Scientist: The target is a bacterial acyl carrier protein: MNDQQQRVFALIAEQLAVPEADISEGSRLVDDLGADSLDLVELTMALEEAFGLELSDDQADQLVTVGDVLSFLASAETTASH

The starting antibody Fv, numbered sequentially along its heavy (H:) and light (L:) chains, is: VH: QVQLQQSGPGLVKPSGTLSLTCAVSGASVSSGLLFSWVRQSPGRGLEWIGGIFNKGILNYSPSLKSRVTMSVDQPKNQFSLHLTSVTAADTAVYYCARFSRRSAYWGQGTLVTVSS VL: DIQLTQSPSSLSVSVGDRVTITCRASQAINKKLAWYQQKPGKAPKLLLYAADRLESGVPSRFSGSGSGTDFTLTISSLQPEDFATYYCQHVSEYVFFGGGTKVEIK

Backbone model:
Amino acid sequence: MNDQQQRVFALIAEQLAVPEADISEGSRLVDDLGADSLDLVELTMALEEAFGLELSDDQADQLVTVGDVLSFLASAETTASH
Amino acid sequence: QVQLQQSGPGLVKPSGTLSLTCAVSGASVSSGLLFSWVRQSPGRGLEWIGGIFNKGILNYSPSLKSRVTMSVDQPKNQFSLHLTSVTAADTAVYYCARFSRRSAYWGQGTLVTVSS
Amino acid sequence: DIQLTQSPSSLSVSVGDRVTITCRASQAINKKLAWYQQKPGKAPKLLLYAADRLESGVPSRFSGSGSGTDFTLTISSLQPEDFATYYCQHVSEYVFFGGGTKVEIK
Repeated sequence: MNDQQQRVFALIAEQLAVPEADISEGSRLVDDLGADSLDLVELTMALEEAFGLELSDDQADQLVTVGDVLSFLASAETTASH
Repeated sequence: QVQLQQSGPGLVKPSGTLSLTCAVSGASVSSGLLFSWVRQSPGRGLEWIGGIFNKGILNYSPSLKSRVTMSVDQPKNQFSLHLTSVTAADTAVYYCARFSRRSAYWGQGTLVTVSS
Repeated sequence: DIQLTQSPSSLSVSVGDRVTITCRASQAINKKLAWYQQKPGKAPKLLLYAADRLESGVPSRFSGSGSGTDFTLTISSLQPEDFATYYCQHVSEYVFFGGGTKVEIK
């Protein structure tokens, strides 16, 4: 597990109040980890702050799994942070 | 730092309209977090009045729904409460607040007295 | 529609006592429950969120437990500054508060 992946898992565990051990790349934020719409807004804000980036509403809506979050951050590393 | 600053008159005549405004700094009223009005009558518990949910959906307490409207002024980053046909039972301290799953920010509170 | 029922409505206690306050939700809400402390003349202060997670700066004598419908706030050894009214809260597309529990000096 790389450093960025470990940071994302810890952040999701904190934001959704779930044990980090229950999280995998395949975990669905809503269906598996119990996020509601308020949780998703707050998670998006926490990701933006932690990684120095901005998500559009469309980009945030595409984050269905933990793996989607990781893929988004990986692609954001290839462009300048805002 | 997120801050909520309330404004509006503290005295309203019976059958009039109670109007309060909450100015938000450090966060956007269109963020999708729950911006709310809450009130508390003297010696009573907290009563949720209504809120902005999911970036623009206005939800109101069923018990107050017929008399309540809220509005958002995005350019000023403010949201407002209007409660019509007030009686002495509406005398309370009114708070604006922002709720999330893991945080809460409250305005300073405004005592609104309904009296002739 | 969700209802939060707090008990007791009031407690008369002494400094050093262990205090337990309960909140029951009318339907399952997982761990989506917050606890607030309110002192006279002040806005409520968030103590715990997610049923058992302490807000920053909240003393460790406060703890929470529960999942589903039954939740508990515990003060392990009451201090003079803990005399206050406590509320549970659940947030969804609506906000629900419990009726409050007044903790007062015996």

Colleague: Every structure, gain, loss and tie discussed here is a computational estimate, not a measurement.

Scientist: The first candidate is H:F99Y/H:S100T/H:R102P/L:R53K. H:F99 grazes target L38, H:S100 hydrogen-bonds to E42, and both arginines form salt bridges with E14. Is it at least as good as the parent?

Colleague: No, it is predicted to fall far short, with no reliable bound structure. Proline removes a charge and constrains CDR-H3, a plausible cause, though the mutations aren't separated.

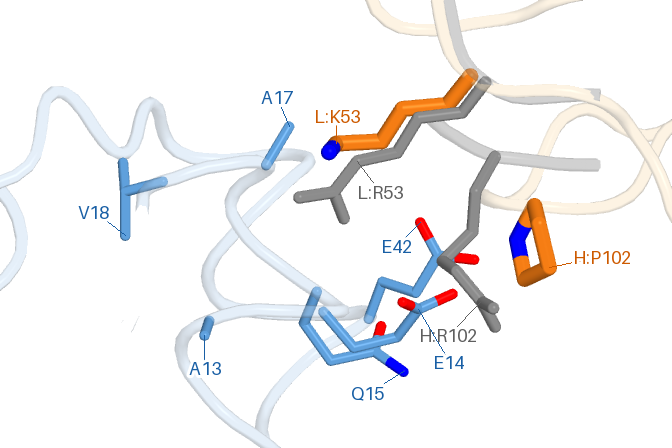
L:R53K and H:R102P overlaid on the parent's pose near target E14, Q15, A17 and E42, with old side chains gray, new ones orange and target residues blue. Dashes in these pictures mark polar contacts in a single prediction; a bond that most other predictions lack is treated as absent in the text.

Scientist: H:R98 has no lasting target contact. How would H:R98I change engagement?

Colleague: Predicted engagement is essentially unchanged, so the parent stays. Isoleucine makes no lasting contact either, suggesting this charge contributes little.

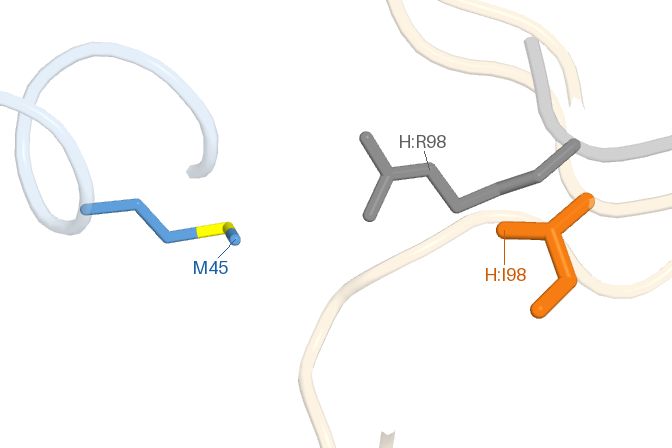
H:R98I with target M45.

Scientist: H:K55 in CDR-H2 pairs with target D57, and L:V91 in CDR-L3 rests against L38. Does H:K55R/L:V91M reduce binding?

Colleague: No, predicted binding increases, and this becomes the parent. Arginine bridges both D57 and D61 and hydrogen-bonds to the D57 backbone, while methionine still meets L38. The broad guanidinium group plausibly suits the neighboring carboxylates, although neither mutation is tested alone.

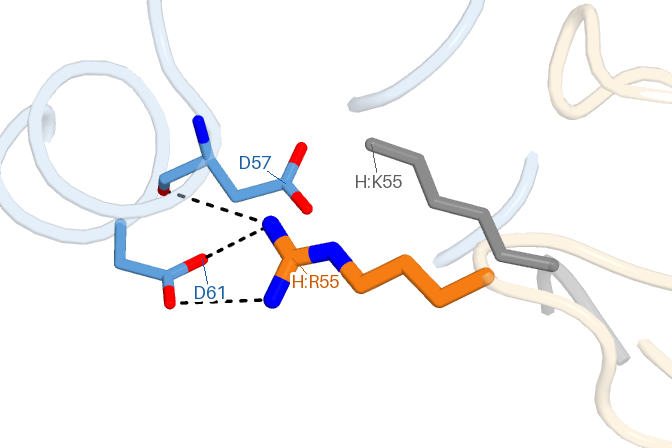
H:K55R with target D57 and D61.

Scientist: H:R101 in CDR-H3 bridges target D36 and D39, with a backbone hydrogen bond to E42. Is H:R101K an improvement or a regression?

Colleague: A predicted improvement, and it is carried forward. Lysine keeps those interactions and also lies against L38 and E42, while H:R102 trades its E14 salt bridge for a bond to that residue's backbone. The slimmer side chain may fit better while supplying the same charge.

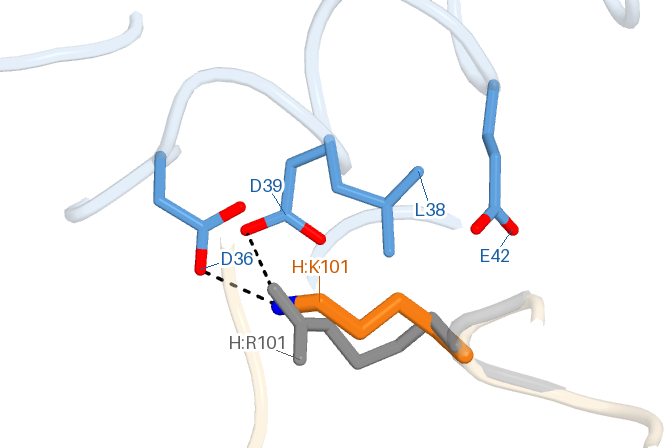
H:R101K with target D36, L38, D39 and E42.

Scientist: Next is H:G32S/H:N54M/L:R53H/L:S92T. H:G32 brushes target L38 and V41, H:N54 touches V41, L:R53 holds A17 and the E14 backbone, and L:S92 touches D36. Does it bind more or less avidly?

Colleague: Far less avidly, by prediction. Methionine and threonine retain their partners and serine grazes M45, but histidine disengages, and H:R55 loses D61. Giving up the long, cationic L:R53 may be part of the cost.

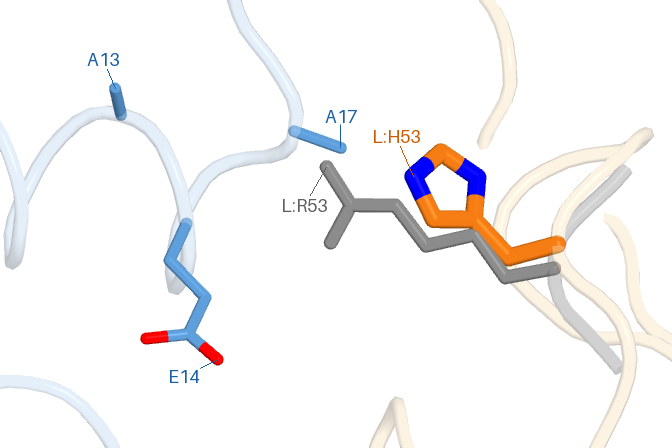
L:R53H with target A13, E14 and A17.

Scientist: Take H:N54H, at that contact with target V41. Is it affinity-enhancing, affinity-reducing or neutral?

Colleague: Neutral in the predictions, so it isn't adopted here. Histidine touches V41 much as asparagine does, apparently adding little.

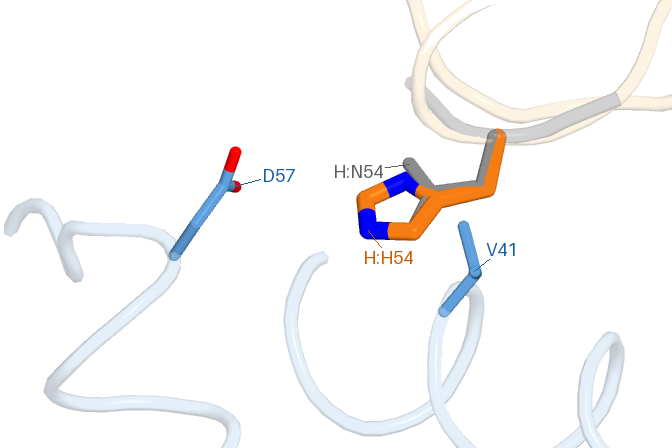
H:N54H with target V41 and D57.

Scientist: H:F53 covers target S37, L38 and V41, while L:A50 skims A17. Does H:F53N/L:A50V match or beat the parent?

Colleague: No, it is predicted to be much weaker. Asparagine loses hold of that patch, and valine still only skims A17. A small polar group probably cannot replace a ring over nonpolar side chains, though valine could share the blame.

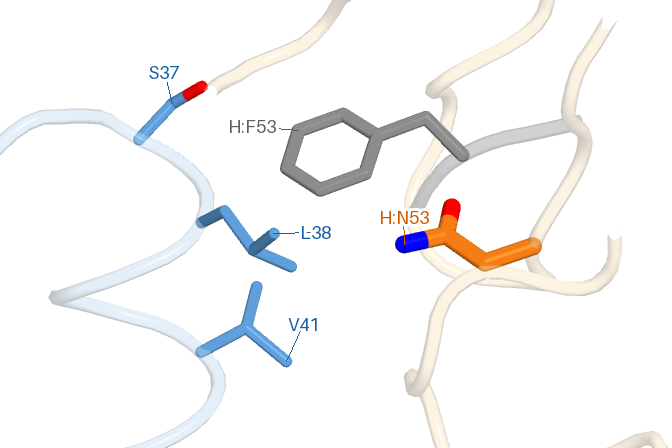
H:F53N with target S37, L38 and V41.

Scientist: How would H:N54H/H:L58K/L:E55Q/L:M91V affect engagement? H:N54 meets target V41 and L:M91 meets L38, while the other two have no persistent contact.

Colleague: It strengthens predicted engagement and becomes the parent. Histidine and the restored valine keep the same partners, lysine and glutamine stay off the target, and H:S100 settles against E42. Those contacts explain little. H:N54H alone is neutral, so the more positive net charge may help against this acidic protein, but that is an inference.

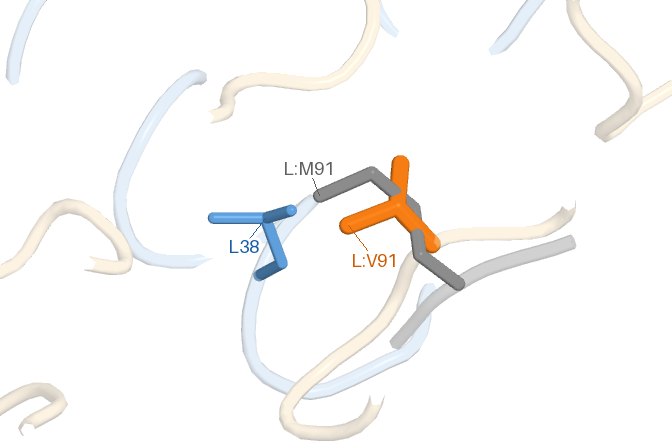
L:M91V with target L38.

Scientist: H:S100 now sits against target E42, and L:S92 against D36. Does H:S100R/L:S92D reduce binding?

Colleague: Yes, predicted binding drops. Arginine touches E42 and M45 without forming a salt bridge, and the new aspartate puts negative charge beside D36. Repulsion is a likely contributor.

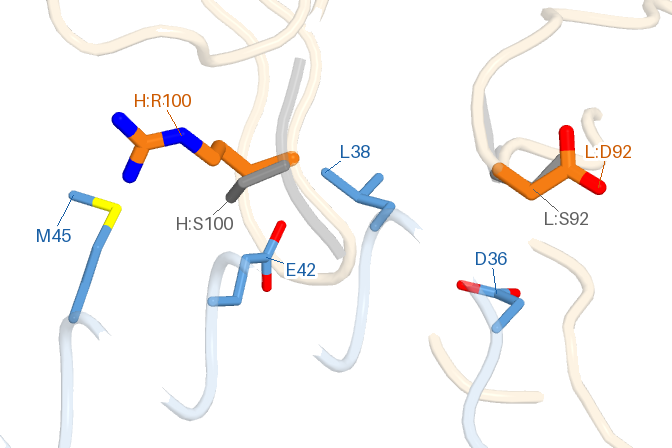
H:S100R and L:S92D with target D36, L38, E42 and M45.

Scientist: Consider H:L33I/H:F53Y/L:V91L/L:S92D. H:L33 contacts target E42 and M45, H:F53 the S37/L38/V41 patch, L:V91 L38, and L:S92 D36. Improvement or regression?

Colleague: A large predicted regression. Isoleucine loses E42, and tyrosine hydrogen-bonds to S37 and the L38 backbone but leaves V41. Leucine keeps L38, while aspartate only grazes D36 and L38. The new hydrogen bonds apparently don't repay the combined losses.

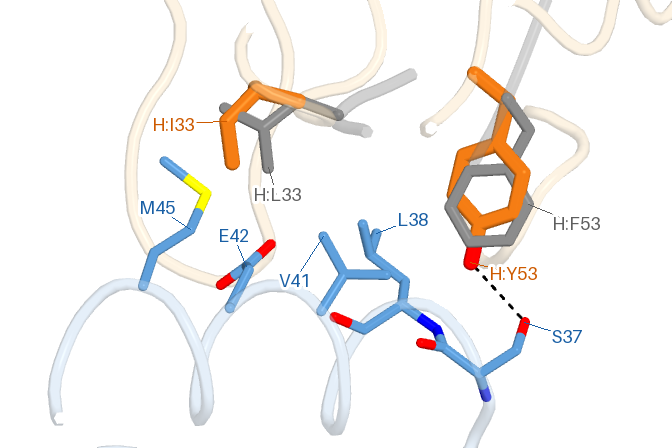
H:F53Y and H:L33I with target S37, L38, V41, E42 and M45.

Scientist: In the parent, H:G32 brushes target V41, H:R55 grips D57 and D61, L:A50 skims A17, and framework L:Y49 has no regular partner. Is H:G32W/H:R55N/L:Y49N/L:A50L more or less avid?

Colleague: Much less avid, as modelled. None of the new residues holds a contact, and L:E93 comes close to the like-charged D36. Losing the arginine's salt bridges probably hurts, and the bulkier substitutions may disturb the fit.

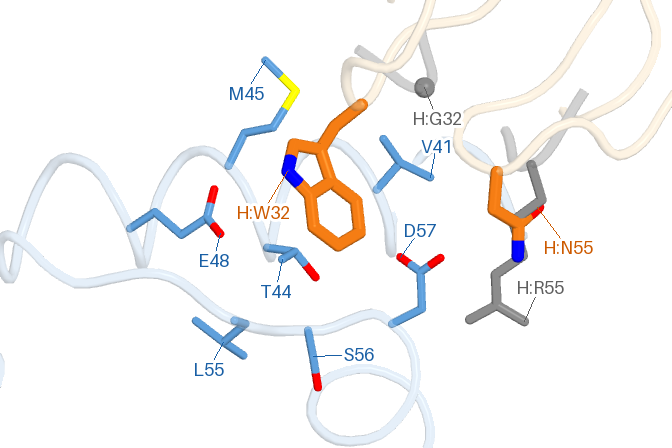
H:R55N and H:G32W with target V41, M45 and D57.

Scientist: How would you classify H:F53Y/L:Y49Q, which changes the ring over target S37, L38 and V41 and that noncontacting framework tyrosine?

Colleague: Affinity-reducing, by prediction. H:Y53 hydrogen-bonds to S37 but gives up the nonpolar contacts, and L:V91 loses L38. Glutamine stays off the target. Both H:F53Y candidates lose V41 at this position, hinting that the hydroxyl displaces the ring, though neither isolates it.

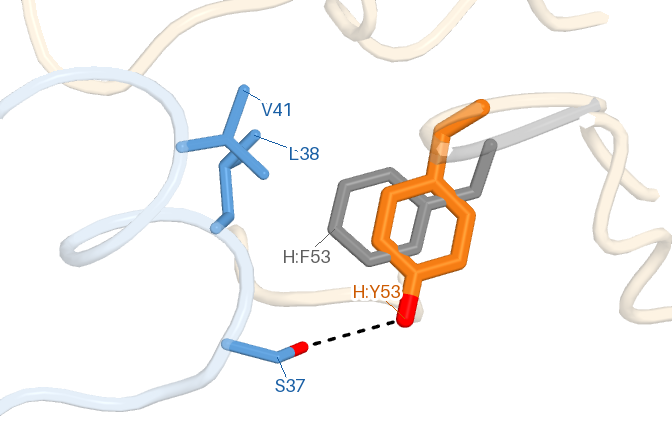
H:F53Y with target S37, L38 and V41.

Scientist: Does L:V91L alone, at the contact with target L38, keep up with the parent?

Colleague: Yes, it is predicted to match it, and the parent is retained. Leucine also meets L38, so this spot seems to tolerate hydrophobic side chains of different sizes.

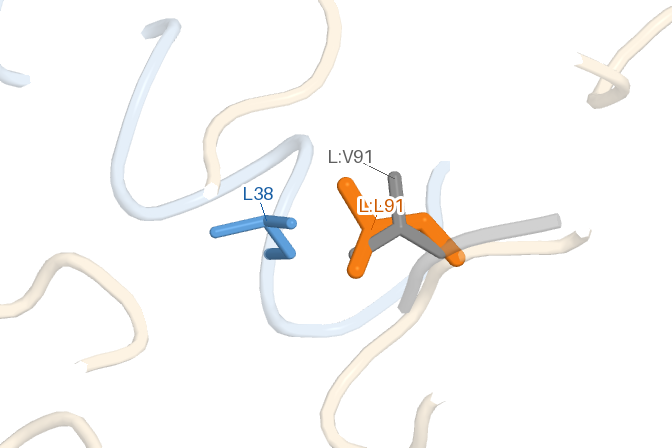
L:V91L with target L38.

Scientist: H:L33 lies against target E42 and M45, and L:N30 just reaches G34. What does H:L33M/L:N30R do to engagement?

Colleague: The prediction is about level, so the parent stands. Methionine keeps both partners, and arginine rests on G34 without a salt bridge. Extra positive charge evidently doesn't guarantee a gain.

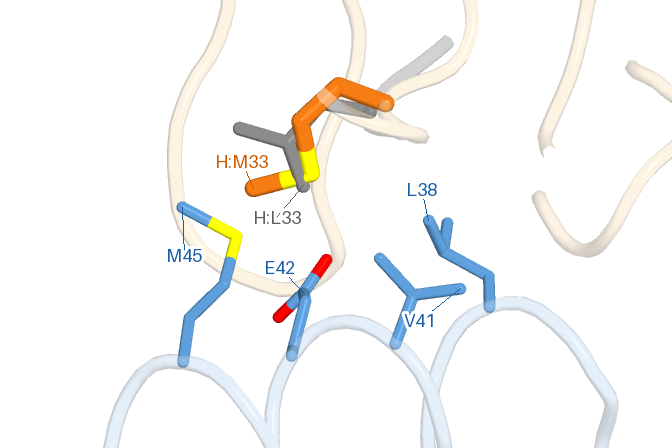
H:L33M with target L38, V41, E42 and M45.

Scientist: H:R55 bridges target D57 and D61, H:S100 touches E42, H:K101 bridges D36 and D39, and L:R53 bridges E14. Does H:R55N/H:S100R/H:K101G/L:R53S reduce binding?

Colleague: Yes, the predicted loss is large, and no dependable complex emerges. Stripping cationic partners from separate acidic sites probably removes more than the new arginine can replace.

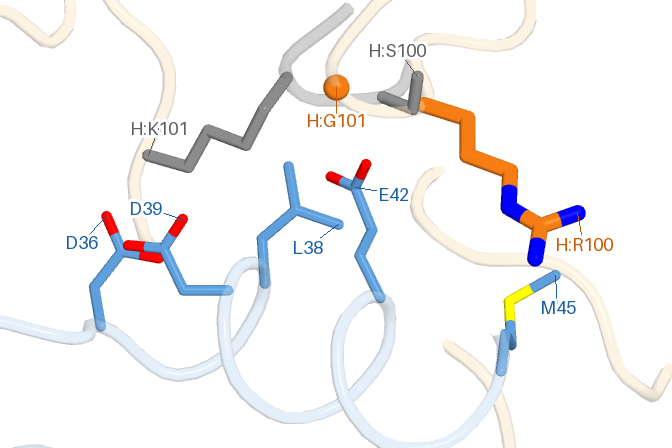
H:K101G and H:S100R overlaid on the parent's pose near target D36, L38, D39, E42 and M45.

Scientist: Which design comes out best overall?

Colleague: The one carrying H:N54H/H:K55R/H:L58K/H:R101K/L:E55Q, with L:V91 restored. It has a confidently modelled interface and is predicted to bind far better than the start: VH: QVQLQQSGPGLVKPSGTLSLTCAVSGASVSSGLLFSWVRQSPGRGLEWIGGIFHRGIKNYSPSLKSRVTMSVDQPKNQFSLHLTSVTAADTAVYYCARFSKRSAYWGQGTLVTVSS VL: DIQLTQSPSSLSVSVGDRVTITCRASQAINKKLAWYQQKPGKAPKLLLYAADRLQSGVPSRFSGSGSGTDFTLTISSLQPEDFATYYCQHVSEYVFFGGGTKVEIK

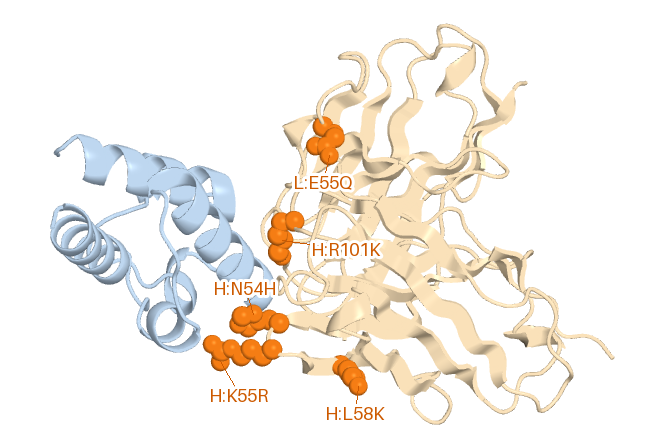
The final complex, with the target pale blue, the binder pale orange and side chains that differ from the start as orange spheres.

Scientist: So what does this target want from a binder?

Colleague: The predictions favor positive side chains placed against its acidic sites: H:K101 and L:K32 at D36 and D39, H:R55 at D57 and D61, and H:R102 and L:R53 at E14. The clearest single preference is lysine over arginine at H:101.

They also favor nonpolar cover for target L38, V41 and M45, with phenylalanine at H:53, valine or leucine at L:91, and leucine or methionine at H:33. H:54 accepts asparagine or histidine.

They argue against removing the cationic anchors, placing an acid at L:92 beside D36, or making H:53 more polar, although those warnings all come from combined mutations.